# Shaping a nanobody against a glutathione S-transferase domain

Our target is the N-terminal domain of a glutathione S-transferase from Gammaproteobacteria.

Target sequence: MADLNALSLYHKEHCPFCHKVRAVMTELKLDIPLVDMNANAEEWQRLQSEGGKGMVPCLRIDQGGETQWMYESDDIIEYLRDNFA

Starting nanobody, numbered sequentially along the chain: QVQLVESGGGLVQAGGSLRLACIASGRTRRLKIMAWFRQAPGKEREFVAAIELRDGSTYYGESVKGRFTISRDNAKNTVYLQMNRLKPEDTAVYFCAATEFFGTNLDSENIYQFWGQGTQVTVSS

Computed backbone of the complex, before any changes:
């Protein structure tokens, strides 16, 4: 069972693909924390190293002591609809 | 969502070979990693092998390196486990697992979202 409290969205405010994901979060009334890449250089570096790509939007999930990453706005949107709609 | 179905298990004499298959169906487009785990009676579930579906990179548990080979056929949404030189200690239920996320600890069962029902492999001495 997916845990909403395990999620955070790495994003940039003015990125159109990030806006698409945030719009779906609003539609589904999901209170998922946002991590702003322009304000968090250390998290930007973490995304590049642990996720493998310095790209946003990226959904982070922390589960069972493991951190995992999902890229691509369309994948993230489908995931959110499948698990929280 | 995603369903995983294993096949190819059975009884085999020590030194023999088996090939397991795991077929993924349903919403498989987002799958990134597929893996095999196994569980022997009275033991915890053990990582066997994993494959990244994008580029075919493979990872193996220490107890099976050199004997087992994981491979994929993306056109069939199928992952295989070729098991050679089987030993009685390989006796276990073998489970297929899959995830839509990237991560670094592919041997942790906690990263896998979808699991098959398992297929029994019994290696007789």

Every structure and binding outcome here is a computed prediction, not a measurement.

## Round 1: Asn105→Trp

The Asn105→Trp variant is one to drop: it is predicted to bind far worse than the starting design, our first reference. Asn105, in the binder's CDR3 loop, rests against target Glu66 and hydrogen bonds to it. With tryptophan, no reliable bound arrangement emerges. The large ring probably cannot fit where the small amide does.

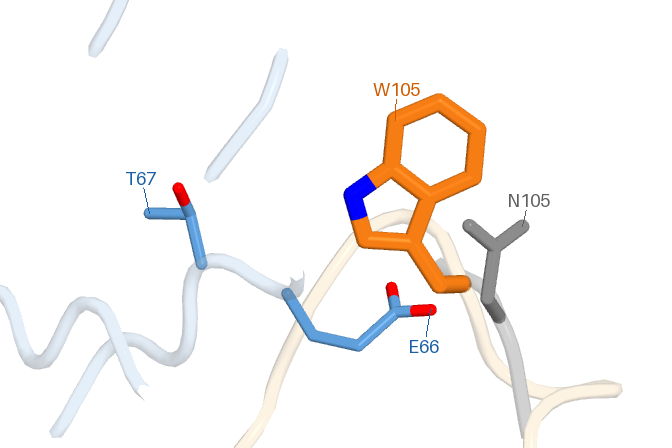
Asn105→Trp beside target Glu66 and Thr67, with the old side chain gray, the new one orange and target residues blue. Each close-up shows one of several predicted models, with close polar atoms joined by dashes; a bond that most other predictions lack is treated as absent in the text.

## Round 2: Phe102→Gln

With Phe102→Gln, the binder likely ranks alongside the reference, which stays unchanged. This CDR3 residue loses its packing against target Tyr71 but keeps a backbone-to-backbone hydrogen bond with target Trp69. That bond needs no ring, which may explain the tolerance.

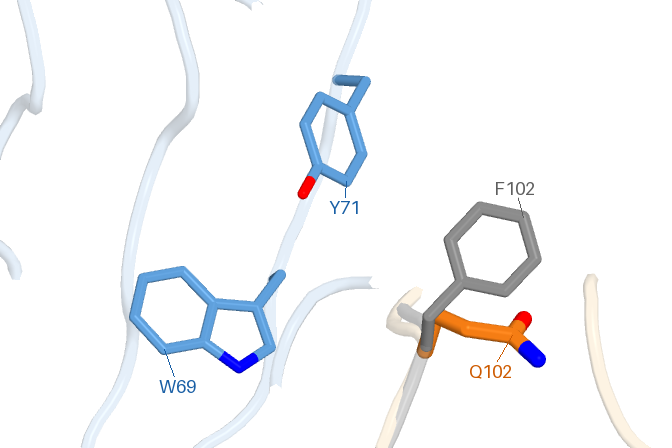
Phe102→Gln beside target Trp69 and Tyr71.

## Round 3: Arg27→Lys and Arg29→Leu

The short version for Arg27→Lys with Arg29→Leu: likely worse binding, so neither stays. In CDR1, Arg27 forms a salt bridge with target Asp82, and Arg29 with target Asp75 and Glu78. The variant cannot be placed with confidence. Leucine removes a charge facing this acidic helix and is the natural suspect, but we cannot separate the two replacements.

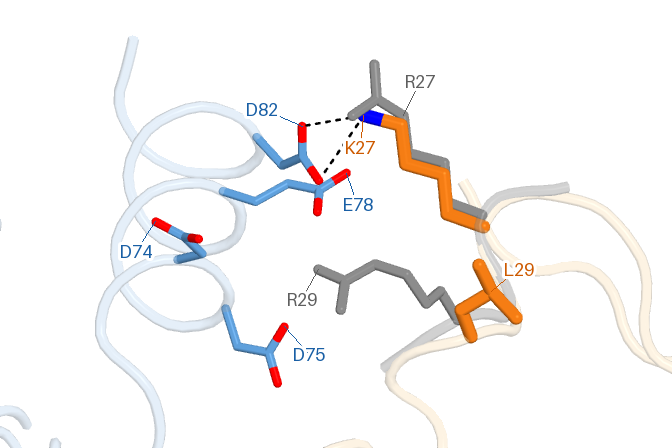
Arg27→Lys and Arg29→Leu near target Asp75, Glu78 and Asp82.

## Round 4: Thr104→Lys

Predicted binding after Thr104→Lys is stronger, and this becomes the reference. The CDR3 threonine only grazes target Glu50, while the longer lysine lies against it. A positive charge near that acid may help too, although the modelled contact is packing rather than a salt bridge.

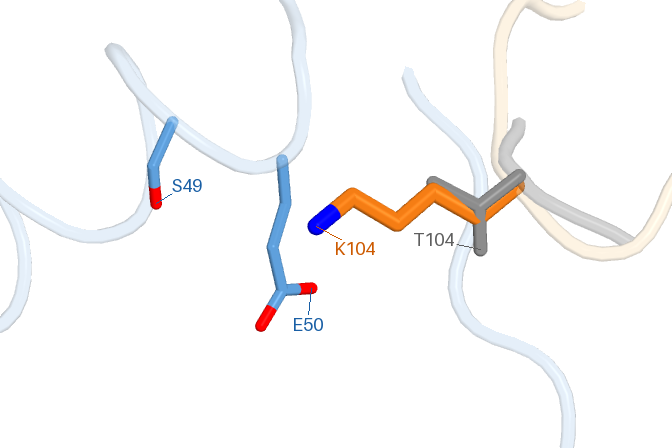
Thr104→Lys beside target Ser49 and Glu50.

## Round 5: Asp55→Glu, Ser57→Asn and Phe102→Tyr

Together, Asp55→Glu, Ser57→Asn and Phe102→Tyr enhance predicted affinity, and we carry all three forward. Binder positions 55 and 57, in CDR2, make no lasting contact before or after. Tyr102 keeps the backbone bond to target Trp69 and packs against target Tyr71, a contact that phenylalanine no longer makes in the outgoing reference. Tyrosine is thus a plausible contributor, though it is not tested alone.

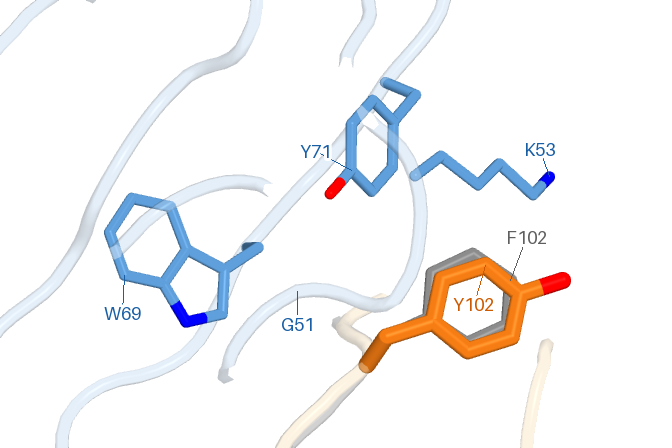
Phe102→Tyr near target Lys53, Trp69 and Tyr71.

## Round 6: Arg27→Leu

Under Arg27→Leu, the interface is expected to weaken, so arginine stays. In the reference it forms salt bridges with target Glu78 and Asp82, whereas leucine merely brushes Asp82. This single replacement suggests that the acidic helix needs a positive partner here.

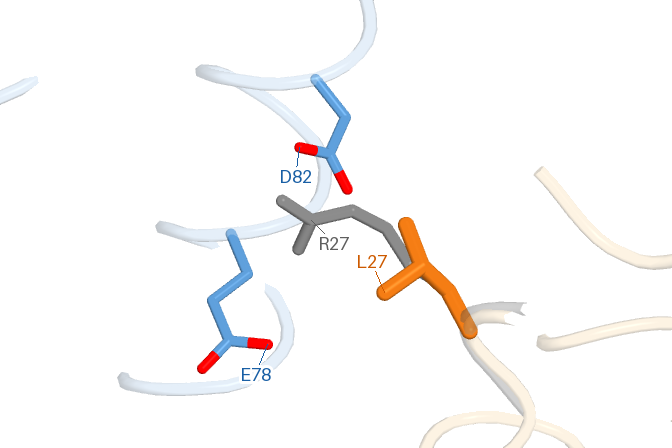
Arg27→Leu beside target Glu78 and Asp82.

## Round 7: Lys32→Arg

The Lys32→Arg variant is a keeper, predicted to bind better. Both side chains form a salt bridge from CDR1 to target Asp75, but arginine's broad guanidinium group may meet the carboxylate more favorably.

Notice the changes around target Lys53 as well: binder Glu55 gains a salt bridge with it, and binder Arg54 no longer holds a like charge nearby. These shifts may contribute, even as binder Arg27 loses its packing against target Asp82.

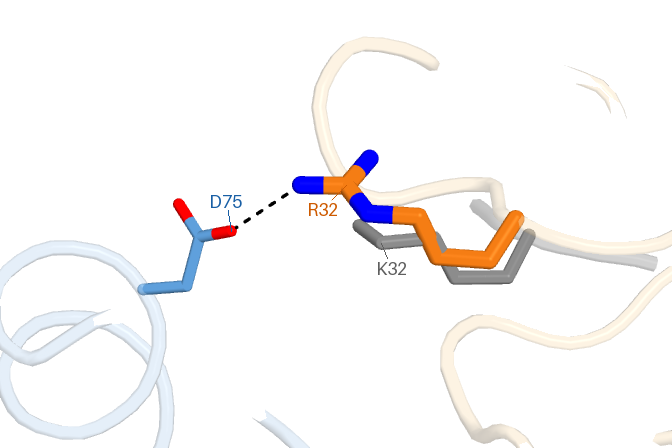
Lys32→Arg beside target Asp75.

## Round 8: Thr99→Ser and Gly103→Asp

With Thr99→Ser and Gly103→Asp, the binder likely ranks far below the reference, and we discard both. The original CDR3 residues make only glancing contact, Thr99 with target Gln68 and Gly103 with target Glu50, Thr67 and Trp69. The variant has no dependable pose. Aspartate might crowd the loop or repel target Glu50, but the serine could share the blame.

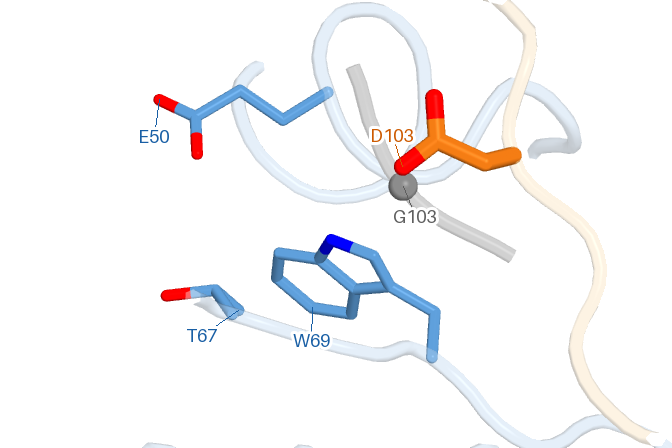
Gly103→Asp near target Glu50, Thr67 and Trp69.

## Round 9: Arg27→Lys and Asn110→Ile

The short version for Arg27→Lys with Asn110→Ile: likely better binding, and a new reference. Lys27 keeps the salt bridge to target Asp82, though not the one to Glu78. In CDR3, position 110 trades a hydrogen bond to the backbone of target Gly64 for packing against target Gln63 and Glu66.

Polar residues have carbon stretches that isoleucine can cover. That may outweigh the losses elsewhere, of binder Glu55's bridge to target Lys53 and binder Ser108's hydrogen bond to target Glu66, though neither replacement is isolated.

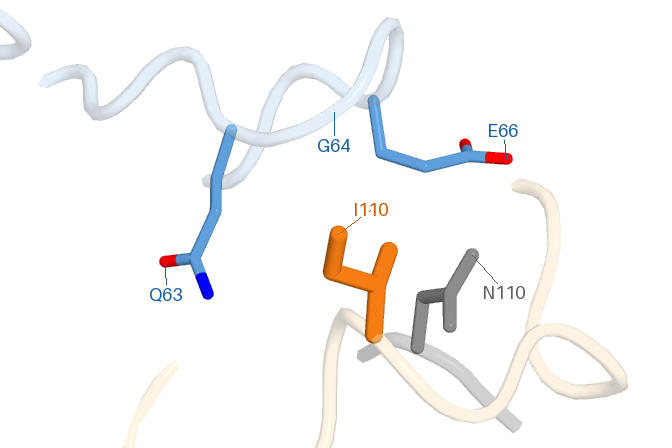
Asn110→Ile beside target Gln63, Gly64 and Glu66.

## Round 10: Arg30→Phe, Arg32→Ser and Tyr102→Gly

Predicted binding after Arg30→Phe, Arg32→Ser and Tyr102→Gly is far weaker, and the reference stands. Binder Arg30 lies along the acidic helix, bridging to target Glu78 and Asp82. Arg32 pairs with target Asp75, and Tyr102 leans on target Tyr71. With all three replaced, no convincing complex appears, probably because too much support goes at once.

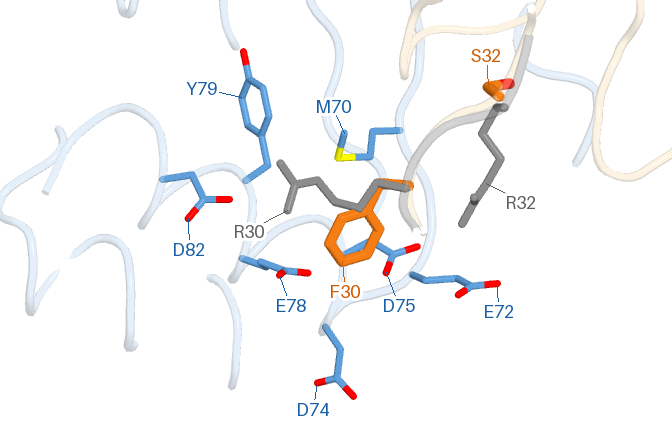
Arg30→Phe and Arg32→Ser, with the variant laid onto the earlier design's pose, near target Asp75, Glu78, Tyr79 and Asp82.

## Round 11: Arg29→His and Arg32→His

The Arg29→His and Arg32→His replacements sharply reduce predicted affinity, so we keep the arginines. His29 offers a hydrogen bond to target Glu78 in place of salt bridges to Asp75 and Glu78, and His32 loses hold of target Asp75. Histidine is shorter and mostly neutral, which probably makes it a poor partner for these acids. New contacts from binder Tyr102 to target Lys53 and Trp69 do not compensate.

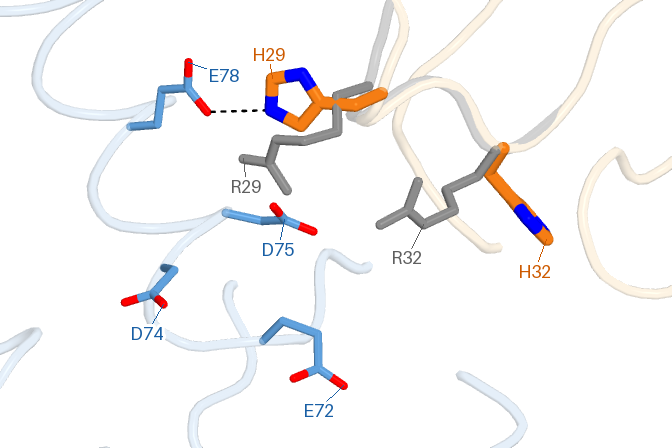
Arg29→His and Arg32→His near target Asp75 and Glu78.

## Round 12: Gly103→Ser

Under Gly103→Ser, we expect a weaker interface, and glycine stays. Serine only skims target Glu66, Thr67 and Gln68. Some contacts appear elsewhere, including binder Glu55's bridge to target Lys53, but binder Ile111 loses its backbone hydrogen bond to target Gln68. Even a small side chain seems to alter how CDR3 sits.

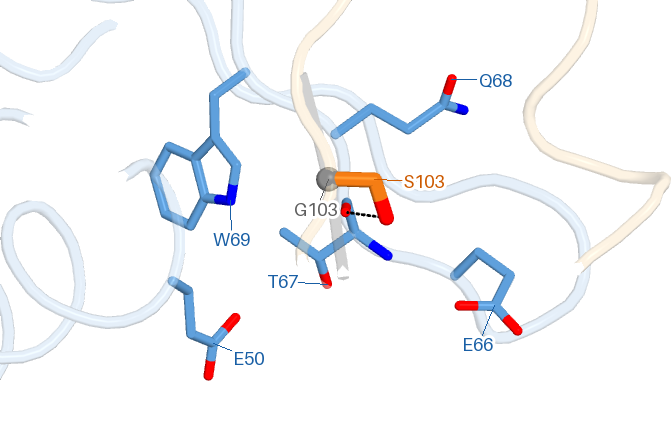
Gly103→Ser near target Glu50, Glu66, Thr67, Gln68 and Trp69.

## Round 13: Lys27→Arg, Phe101→Trp, Asp107→Ala and Tyr112→Trp

The variant with Lys27→Arg, Phe101→Trp, Asp107→Ala and Tyr112→Trp is a keeper, with better predicted binding. Binder Phe101, in CDR3, sits on a largely hydrophobic patch of target Ile61, Gln68, Trp69, Met70 and Tyr79. The larger tryptophan covers that patch and reaches target Leu59 too. Arg27 regains its bridge to target Glu78, while binder positions 107 and 112 remain without stable contact.

Elsewhere, binder Glu55 and Tyr102 engage target Lys53, and binder Ile110 shifts from target Gln63 to Gly64. Fuller packing and better charge pairing are plausible reasons, but the credit belongs to the set.

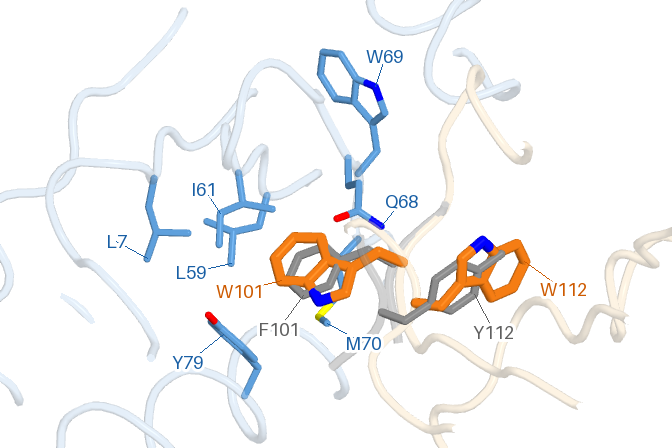
Phe101→Trp and Tyr112→Trp, shown with target Leu59, Ile61, Trp69, Met70 and Tyr79.

## Round 14: Gly103→Leu

With Gly103→Leu, the binder likely ranks far below the reference, so we drop it. Leucine packs against target Gln68, and binder Arg54 gains a bridge to target Asp75. However, binder Ile111 loses its backbone bond to target Gln68, Tyr102 its bond to target Lys53, and Ile110 its packing against target Glu66. The loop apparently makes room at the expense of its existing grip.

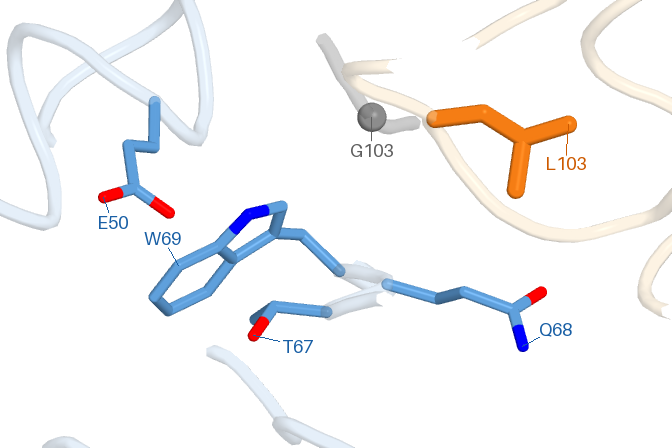
Gly103→Leu near target Glu50, Thr67, Gln68 and Trp69.

## Round 15: Gly103→His

The short version for Gly103→His: likely worse binding, and no change of reference. Histidine packs against target Glu66 and Gln68, and hydrogen bonds to Glu66 and the backbone of Thr67. Meanwhile, binder Asn105 loses its hold on target Glu66, and binder Ser108 stops packing there. A residue can look well connected and, it seems, cost more by displacing its neighbors.

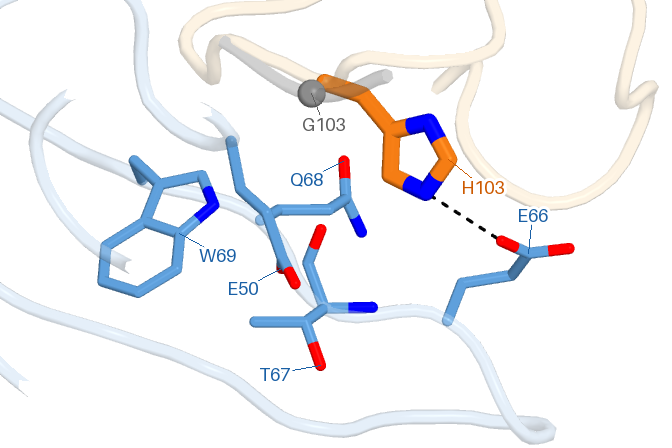
Gly103→His beside target Glu66, Thr67 and Gln68.

## Round 16: Arg30→Leu, Tyr102→His and Ile110→Val

Modelled binding after Arg30→Leu, Tyr102→His and Ile110→Val is weaker, and none goes forward. Leu30 still lies against the helix but cannot bridge to target Glu78 and Asp82. His102 retains the backbone bond to target Trp69 while losing target Lys53 and Tyr71, and Val110 packs much as isoleucine does. Lost charge pairing is a reasonable explanation, although contacts also shift elsewhere and no replacement is isolated.

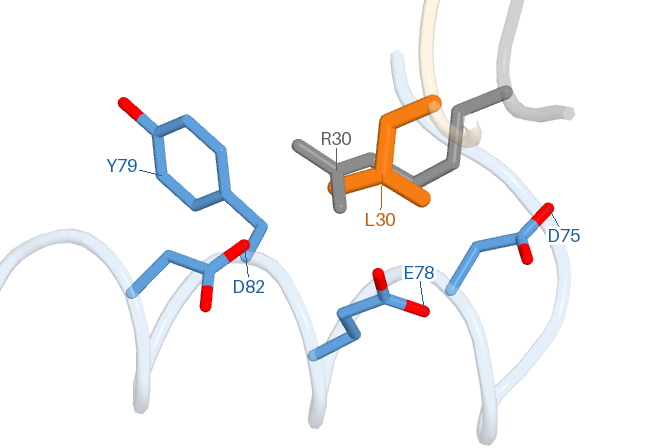
Arg30→Leu beside target Asp75, Glu78, Tyr79 and Asp82.

## Round 17: Gly103→Lys

The Gly103→Lys replacement greatly reduces predicted affinity and is discarded. Glycine sits close to target Glu50, so a positive charge might seem attractive, yet the variant finds no trustworthy pose. Given the other replacements here, the loop probably needs glycine's small size or backbone freedom.

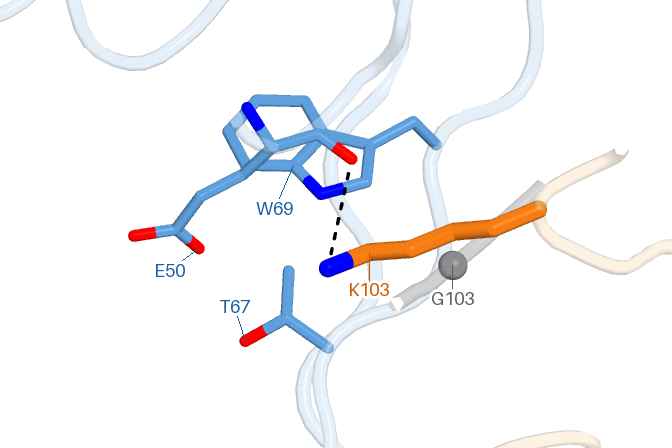
Gly103→Lys near target Glu50, Thr67 and Trp69.

## Round 18: Arg54→Glu, Trp101→Leu, Gly103→Ser and Ile110→Lys

Under Arg54→Glu, Trp101→Leu, Gly103→Ser and Ile110→Lys, the interface is predicted to weaken, so the reference holds. In CDR2, position 54 swaps a faint contact with target Glu72 for one with target Lys53. Leu101 loses target Leu59, Trp69 and Tyr79. Lys110 stays against target Glu66 and bonds to the backbone of Gly64, while Ser103 hardly engages the target. Thinner packing at 101 and the serine, already unfavorable alone, may both contribute.

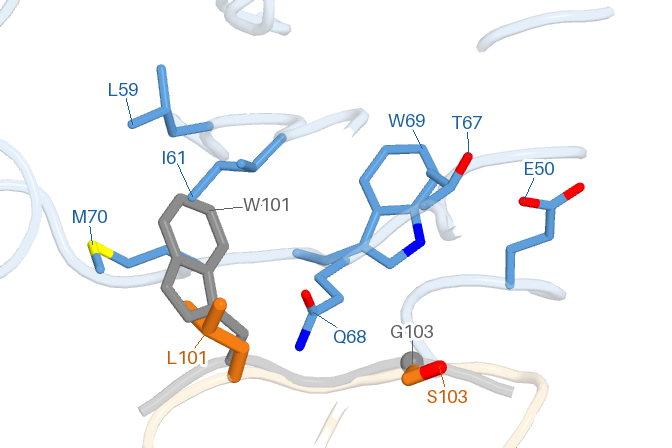
Trp101→Leu and Gly103→Ser near target Glu50, Leu59, Ile61, Gln68, Trp69 and Met70.

## What this target wants from a binder

The best design comes from round 13. It has a confidently modelled interface and is predicted to bind far better than the start. It carries Lys32→Arg, Asp55→Glu, Ser57→Asn, Phe101→Trp, Phe102→Tyr, Thr104→Lys, Asp107→Ala, Asn110→Ile and Tyr112→Trp.

Final sequence: QVQLVESGGGLVQAGGSLRLACIASGRTRRLRIMAWFRQAPGKEREFVAAIELREGNTYYGESVKGRFTISRDNAKNTVYLQMNRLKPEDTAVYFCAATEWYGKNLASEIIWQFWGQGTQVTVSS

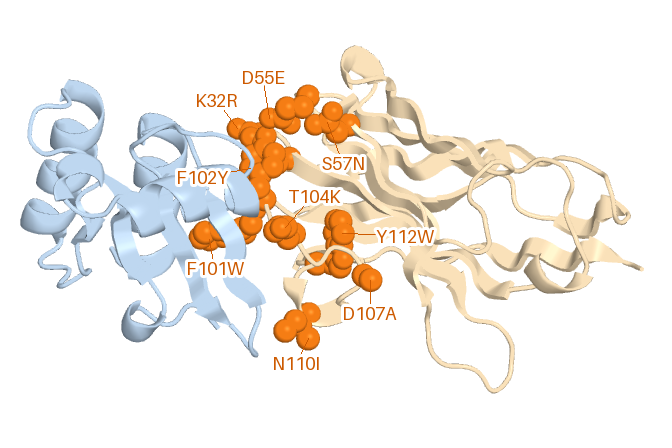
The whole final complex, with the target pale blue, the binder pale orange and side chains that differ from the start as orange spheres.

The predictions favor long, positive side chains in CDR1, facing target Asp75, Glu78 and Asp82. That means arginine at binder positions 29, 30 and 32, and arginine or lysine at 27. In CDR2, Glu55 can supply a partner for target Lys53.

In CDR3, they favor a large aromatic at 101 to cover the target's hydrophobic patch. Tyrosine suits 102, where the backbone pairs with target Trp69 and the side chain reaches target Tyr71 and Lys53. Lysine suits 104, against target Glu50. Around target Glu66 and Gln68, the best design uses small polar Asn105 and Ser108, with packing from Ile110 and Ile111.

Finally, the predictions argue against stripping positive charge from CDR1, putting a bulky ring at 105, or replacing Gly103, where every alternative tried comes with weaker predicted binding, even when it makes new contacts.